# Side-chain swaps in a nanobody against an Rv0078-like domain

The starting design is a 114-residue nanobody modelled against helices of the Rv0078-like C-terminal domain-containing transcriptional regulator from *Nocardia terpenica*. All structures and binding effects here come from prediction, not laboratory tests.

Target: MLEMVDEQTMRAIVTRASGAGSPWEAAMTGLNAFLDRCLDPVYQQICFLDGPSALGFVQWWEHGEKHVEGVLTAVLASLREDRSIVTADVDVLGTALYGALTAAALTIARSEDQQAARDTMGRTLIELLEGLRPAVPTRRRR

Starting nanobody: QVQLVESGGGLVQAEGSLRLSCLVSGDNFEFMLLGWYRQAPGKQREFVARILLDILKDYADSVRGRFTISKDNSKKTLYLQMGSLQPEDTAVYYCRLYSSEGYWGQGTQVTVSS

Modelled complex:
């Protein structure tokens, strides 16, 4: 059950991202698609409420590493090669981002106002990811 | 550990077609971000195409419309269908798995005669 729901979610995210005009836009569309998926009650219950207790935390976390973190790290590696982001270590970034997305999903699932939590989390995660973009030269006044 | 083995290279005349294959060992083939790169003599290795989940496909501008990337999950095989080949497409073609370290195959030579 958990694998099937994760696969369906990944396909939905990638389908939505496939229409974007650049790798960066595809990644941002994918983030928003994931956060929208986090509002789905079935996804919440299976993956984030029942999953940890049914498998135990370590096995639940390792399941995500095998199926989700790997794809996330691969996407980050491709963004760095495209010069859409600057980072020294895509593996560590992938682990950190996987943790942040997991925390976002859990926070949304447990919130009394899930739409508000999703919107706030989305803005914050986008701000964090924007920090990875290459610096843009700006004019300075002295 | 993942192994990538390319095949299908060879000599072909200009305007011809060729299909490259890359056999991938390892779990989770369906969810791998896979691609093709090439390196012509005296040049740096360059991006050709990549694929995720049979859905997201990205191509270098120089090959868009002429090359098609695809894969067969049951055979754990990545493909590059190359059409309208030109002498400028002559290169060693490499299969790539995107990951933190990135894996490369040994390459397969494609030579396009004029």
């Amino acid at each position: 059950m958990l694998e099937m729901v994760d696969e369906q979610t990944m396909r939905a995210i990638v389908t939505r991202a496939s229409g974007a005009g650049s790798p960066w836009e595809a990644a941002m569309t994918g983030l928003n698609a994931f956060l929208d998926r986090c509002l789905d009650p079935v996804y919440q219950q299976i993956c984030f409420l029942d999953g940890p207790s049914a498998l135990g935390f370590v096995q639940w976390w390792e399941h995500g590493e095998k199926h989700v973190e790997g794809v996330l790290t691969a996407v980050l590696a491709s963004l760095r090669e495209d010069r859409s982001i600057v980072t020294a270590d895509v593996d560590v970034l992938g682990t950190a981002l996987y943790g942040a997305l997991t925390a976002a999903a859990l926070t949304i699932a447990r919130s009394e106002d899930q739409q508000a939590a999703r919107d706030t989390m989305g803005r914050t995660l986008i701000e964090l990811l924007e920090g990875l973009r290459p610096a843009v030269p700006t004019r300075r006044r002295r | 550990q993942v192994q990538l083995v390319e095949s299908g290279g060879g000599l072909v005349q200009a305007e011809g077609s060729l299909r490259l294959s890359c056999l991938v060992s390892g779990d989770n083939f369906e969810f791998m971000l896979l691609g093709w790169y090439r390196q012509a003599p005296g040049k740096q290795r360059e991006f050709v195409a990549r694929i995720l989940l049979d859905i997201l496909k990205d191509y270098a501008d120089s090959v868009r419309g002429r090359f098609t990337i695809s894969k067969d999950n049951s055979k754990k095989t990545l493909y590059l269908q190359m059409g309208s080949l030109q002498p400028e497409d002559t290169a060693v073609y490499y299969c790539r798995l995107y990951s933190s370290e990135g894996y490369w195959g040994q390459g397969t030579q494609v030579t396009v005669s004029s």

Numbering is sequential along each chain. The nanobody's CDR2 lays Leu52, Leu53, Ile55 and Leu56 around target Val14, while Leu33 and Tyr98 cover target Ala74. Its Glu30, Arg50 and Arg96 form salt bridges with target Arg11, Asp82 and Glu81, respectively. Each trial alters the best design so far, called the template.

## Trial 1: Leu52Ser, Ile55Val

Q: Leu52 touches target Val14 and Val71, and Ile55 touches target Arg11, Val14 and Thr15. Would these swaps weaken or strengthen binding?

A: Weaken it greatly, the prediction says. No reliable pose emerges. Shrinking both side chains probably strips away nonpolar cover around target Val14.

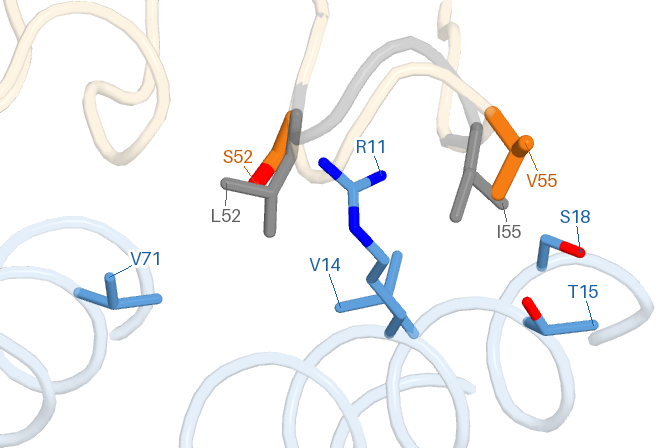
Leu52Ser and Ile55Val overlaid on the earlier pose near target Val14 and Val71, with old side chains gray, new ones orange and target residues blue. Dashes in these pictures mark polar contacts in a single prediction; only those that persist from model to model count as bonds in the text.

## Trial 2: Phe31Arg, Leu53Met

Q: Phe31 rests on target Glu7 and Met10, and Leu53 on target Met10, Arg11 and Val14. Does the variant bind more tightly?

A: Yes, it is predicted to, and it becomes the template. Arg31 forms a salt bridge with target Glu7, hydrogen-bonds to the target's His67 backbone and lies against His67 and Val71. Met53 keeps target Met10. A positive charge plausibly suits this acidic spot, though neither swap is tested alone.

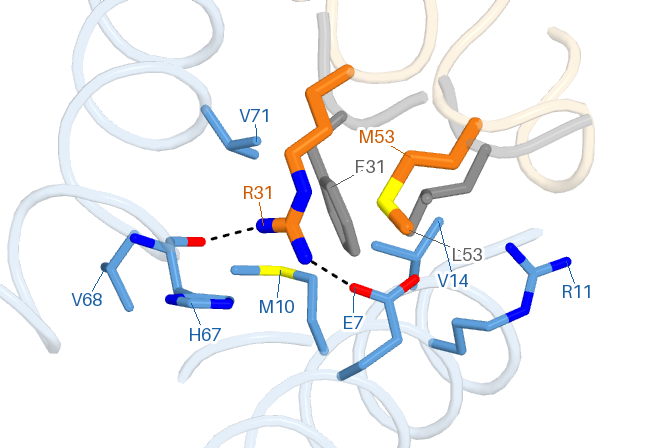
Phe31Arg and Leu53Met near target Glu7, Met10 and His67.

## Trial 3: Leu33Val

Q: Leu33, in CDR1, sits against target Ala74. How does valine change binding?

A: It sharply erodes predicted binding. Val33 still touches target Ala74, so the contacts leave the loss unexplained.

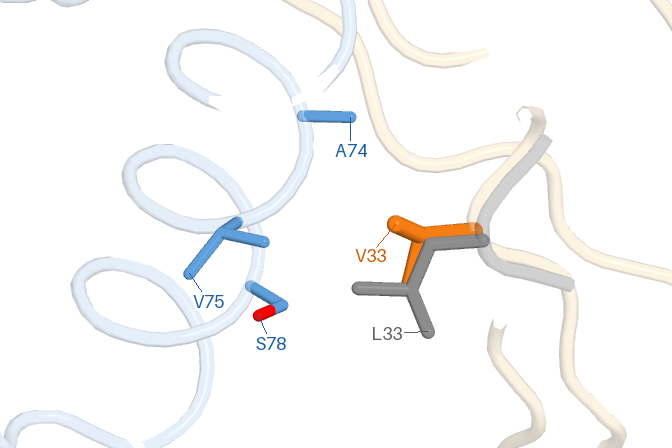
Leu33Val near target Ala74, Val75 and Ser78.

## Trial 4: Leu52Phe, Ser99Met

Q: Leu52 lies on target Val14 and Val71, while Ser99 grazes target Ala77. Do these swaps impair binding?

A: Yes, severely in the model. Both positions keep their partners, and the nanobody's Arg50 gains a hydrogen bond to target Ser78. The ring may fit poorly between the valines, but the contacts show no clear cause.

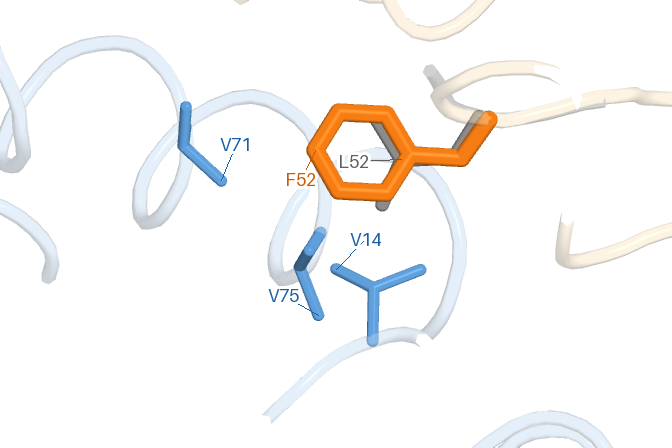
Leu52Phe near target Val14, Val71 and Val75.

## Trial 5: Ile55Gln

Q: Ile55 leans on target Arg11, Val14 and Thr15. With glutamine, is binding tighter, looser or the same?

A: Looser, by prediction. Gln55 hydrogen-bonds to target Thr15 and its backbone, but isoleucine's packing disappears and the nanobody's Leu52 loses target Val14. The polar bonds apparently cannot repay the lost nonpolar contact.

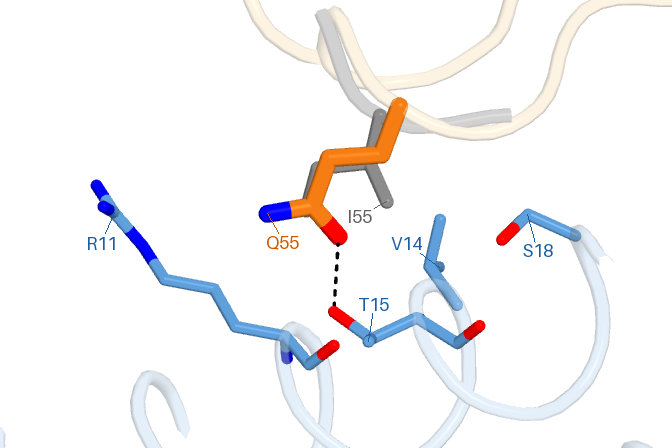
Ile55Gln near target Arg11, Val14 and Thr15.

## Trial 6: Asp58Met

Q: Asp58, in CDR2, only brushes target Pro23. Would methionine make binding weaker or stronger?

A: Stronger, most likely, and this variant becomes the template. Met58 settles against target Pro23. A flexible, uncharged chain presumably suits the proline ring better than a carboxylate does.

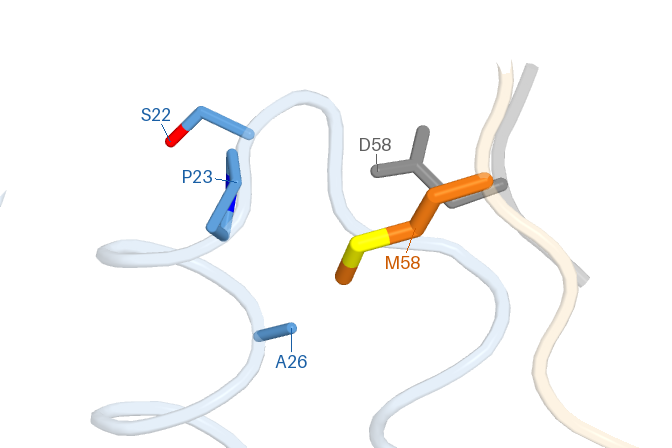
Asp58Met near target Ser22, Pro23 and Ala26.

## Trial 7: Leu52Ile, Tyr98His, Ser100Arg

Q: Leu52 touches target Val14 and Val71, Tyr98 covers target Ala74, Ala77 and Ser78, and Ser100 meets target Asp91. Does the variant bind more tightly?

A: No; predicted binding is much weaker. The pose shifts, Ile52 adds target Ala74, and Arg100 pairs with target Glu69. However, His98 only skims target Ala77, and the nanobody's Arg50 loses its salt bridge to target Asp82. Losing tyrosine's broad cover may contribute.

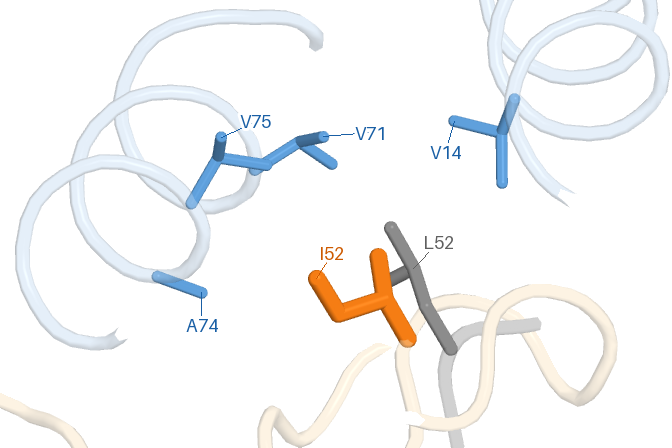
Leu52Ile near target Val14, Val71 and Ala74.

## Trial 8: Leu33Val, Ile55Asn

Q: Leu33 contacts target Ala74, and Ile55 contacts target Arg11, Val14 and Thr15. What do these swaps do to binding?

A: They erode it in the model. In a shifted pose, Val33 moves onto target Gly70 and Val71, while Asn55 finds no lasting partner. The nanobody's Arg50 and Arg96 now pair with target Glu81 and Asp91, but that apparently fails to offset the lost packing.

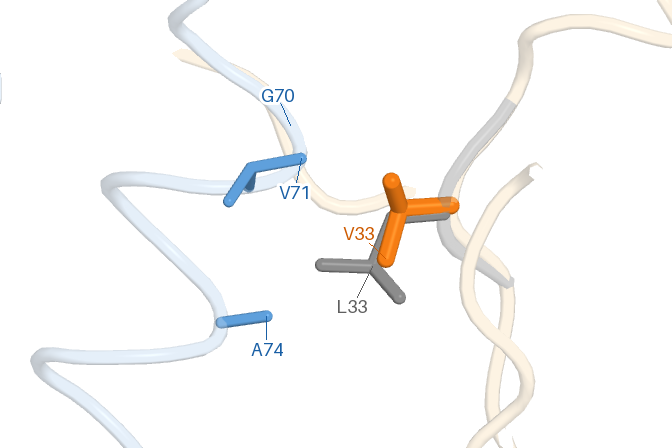
Leu33Val near target Gly70, Val71 and Ala74, with the old binder overlaid on the new pose.

## Trial 9: Ile55Leu, Leu56Tyr, Met58Arg

Q: Ile55 touches target Arg11, Val14 and Thr15, Leu56 touches target Val14, Ala17 and Ser18, and Met58 touches target Pro23. Is binding impaired by these swaps?

A: Yes, it is predicted to be. Leu55 loses target Thr15, and Tyr56 trades target Val14 for Ala26. Arg58 keeps target Pro23 and hydrogen-bonds to the target's Gly21 backbone. Thinner coverage of the Val14 patch could be the cost.

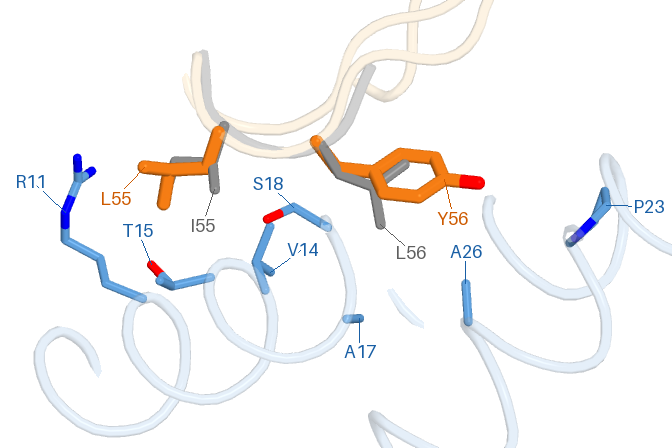
Ile55Leu and Leu56Tyr near target Val14, Ser18 and Ala26.

## Trial 10: Leu52Phe, Ile55Tyr

Q: Leu52 and Ile55 both press on target Val14. With two aromatic rings there, is binding tighter, looser or the same?

A: Far looser, as computed. Phe52 keeps target Val14 and Val71, and Tyr55 keeps target Arg11 and Val14 but not Thr15. The nanobody's Leu56 loses target Ala17. These modest changes hardly explain the drop, though the rings may be too bulky.

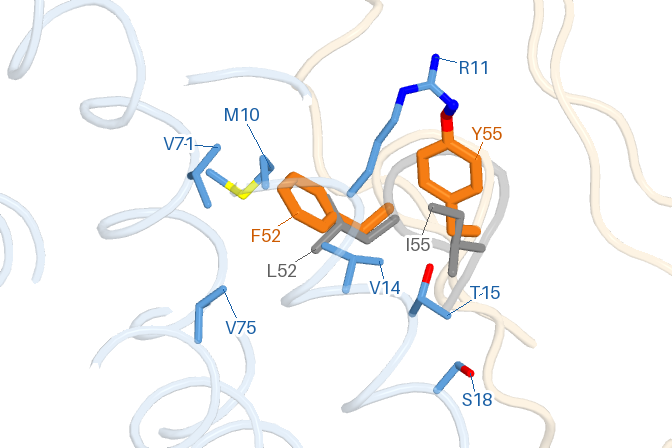
Leu52Phe and Ile55Tyr near target Arg11, Val14 and Val71.

## Trial 11: Leu33Val, Met58Asn, Ser100Phe

Q: Leu33 rests on target Ala74, Met58 on target Pro23, and Ser100 on target Asp91. Would this variant bind more weakly or more strongly?

A: More strongly, the model suggests, and it becomes the template. The pose shifts, and Phe100 nestles among target Glu65, Glu69, Leu72, Gly94, Thr95 and Tyr98, with a backbone hydrogen bond to Glu69. Val33 lies on target Gly70 and Val71, while Asn58 has no stable contact. The nanobody's Arg31 switches to target Glu3, and its Arg50 to target Glu81.

Burying the ring is a plausible source of the gain, although no variant isolates it. Val33, a loss on its own earlier, evidently depends on its context.

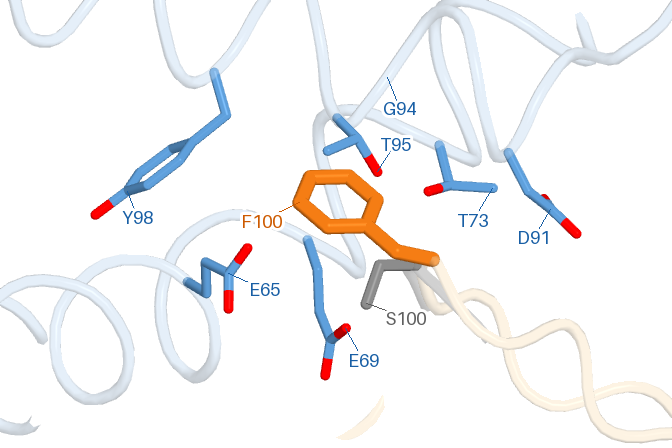
Ser100Phe near target Glu69, Gly94 and Tyr98, with the old binder overlaid on the new pose.

## Trial 12: Phe100Tyr

Q: Phe100 occupies the pocket lined by target Leu72, Gly94 and Tyr98. Does tyrosine bind more tightly?

A: No; modelled binding is weaker. Tyr100 hydrogen-bonds to the target's Gly94 backbone but loses target Leu72 and Tyr98, and the nanobody's Arg96 loses its bridge to target Asp91. The hydroxyl probably keeps the ring from seating as well.

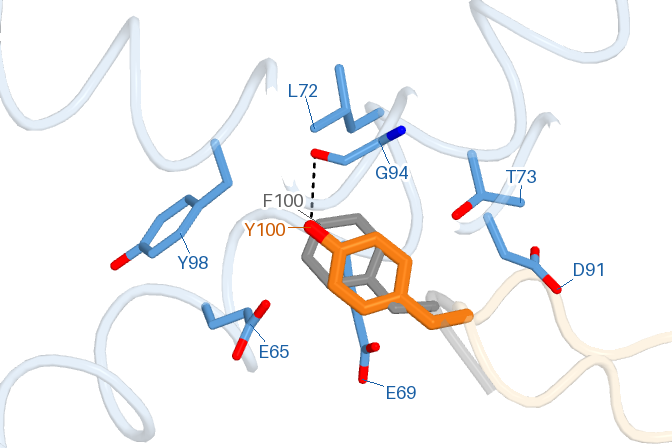
Phe100Tyr near target Leu72, Gly94 and Tyr98.

## Trial 13: Ile55Gly, Tyr98Leu

Q: Ile55 covers target Arg11 and Val14, and the nanobody's Tyr98 covers target Gly70, Thr73 and Ala74. How do these swaps affect binding?

A: They erode predicted binding drastically, leaving no dependable pose. Removing one side chain and shrinking another probably weakens two separate patches at once.

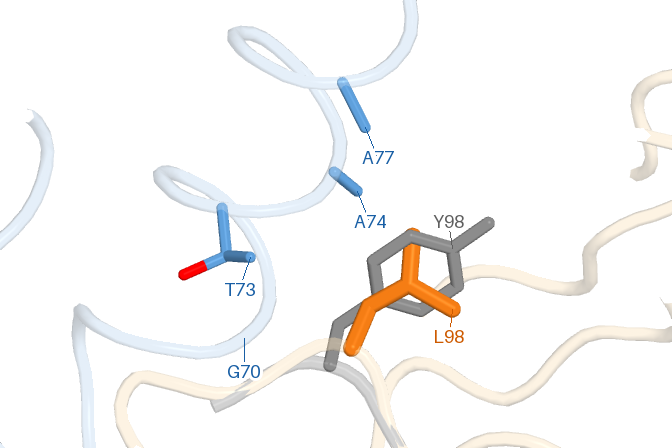
Tyr98Leu overlaid on the earlier pose near target Gly70, Thr73 and Ala74.

## Trial 14: Arg31Phe

Q: Arg31 pairs with target Glu3 and lies against target His67. Does restoring phenylalanine impair binding?

A: Yes, according to the prediction. The nanobody adopts a different pose, with Phe31 on target Arg11, Val14 and Thr15. This lone swap suggests that arginine helps hold the template's orientation.

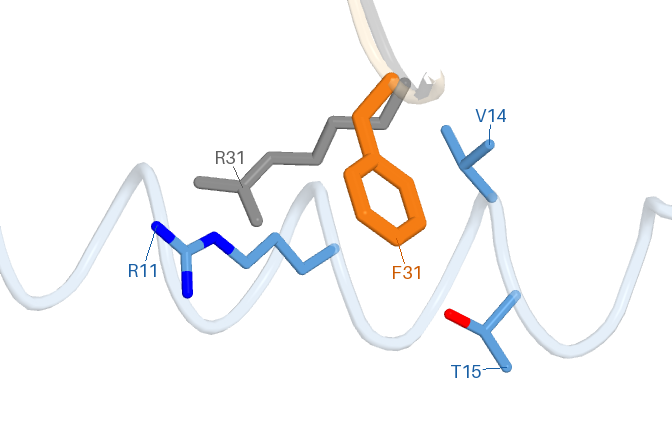
Arg31Phe near target Arg11, Val14 and Thr15, with the old binder overlaid on the new pose.

## Trial 15: Arg31Asn, Leu56Phe, Ser99Arg

Q: Arg31 meets target Glu3 and His67, Leu56 meets target Val14 and Ser18, and Ser99 meets target Glu69. Is the variant's binding tighter, looser or the same?

A: Looser, in the model, and the pose is different. Asn31 lands on target Arg11 and Val14, Phe56 on target Pro23, Ala26, Ala74, Val75 and Ser78, and Arg99 pairs with target Glu7. Losing Arg31 may again release the original orientation, though the other swaps could share responsibility.

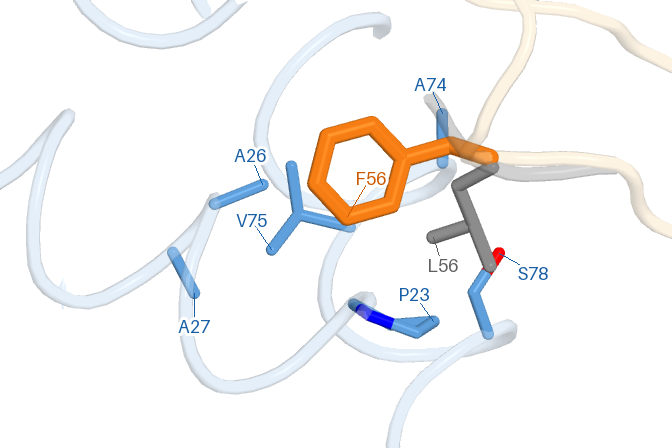
Leu56Phe near target Pro23, Ala26 and Val75, with the old binder overlaid on the new pose.

## Trial 16: Arg50Asn, Ser99Asn

Q: Arg50 forms a salt bridge with target Glu81, and Ser99 touches target Glu69. Would two asparagines weaken or strengthen binding?

A: Weaken it, most likely. Asn99 keeps target Glu69, but Asn50 just grazes target Ala74, and the nanobody's Leu56 slips off target Val14. The missing salt bridge is a reasonable suspect.

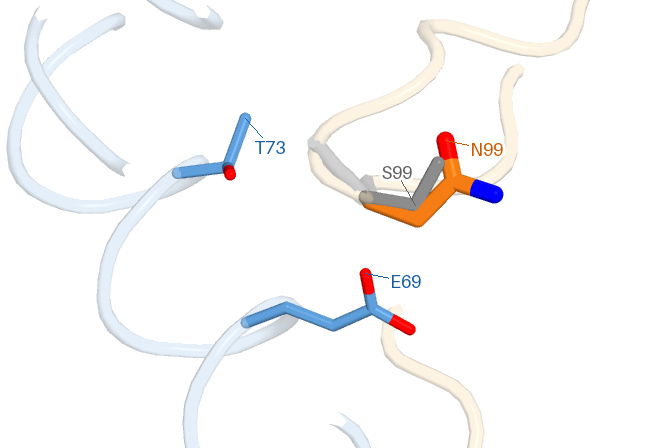
Ser99Asn near target Glu69 and Thr73.

## The final design

The best design is the template from trial 11, carrying Phe31Arg, Leu33Val, Leu53Met, Asp58Asn and Ser100Phe. Its interface is confidently modelled, and its predicted binding is far better than the starting design's.

Final nanobody: QVQLVESGGGLVQAEGSLRLSCLVSGDNFERMVLGWYRQAPGKQREFVARILMDILKNYADSVRGRFTISKDNSKKTLYLQMGSLQPEDTAVYYCRLYSFEGYWGQGTQVTVSS

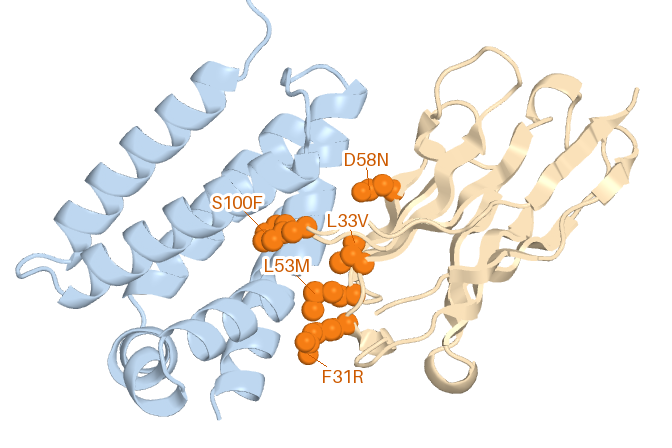
The final complex, with the target pale blue, the binder pale orange and side chains that differ from the start as orange spheres.

## What this target wants

The predictions favor medium-sized nonpolar side chains around target Met10, Arg11 and Val14, supplied by Leu52, Met53, Ile55 and Leu56. They favor the nanobody's Val33 and Tyr98 over the target helix from Gly70 to Ala74, with valine succeeding only alongside Asn58 and Phe100. At position 100, they prefer phenylalanine in the pocket by target Leu72 and Tyr98.

The target's acidic residues suit arginine: Arg31 reaches target Glu3, Arg50 reaches target Glu81, and Arg96 reaches target Asp91. Framework Tyr37 and Phe47 also engage target Glu81.

The predictions disfavor small, polar or aromatic replacements at 52 and 55, smaller residues at 98, a ring hydroxyl at 100, and giving up arginine at 31 or 50, though several of these were tried only in combination. Here, an added hydrogen bond seldom makes up for lost nonpolar packing.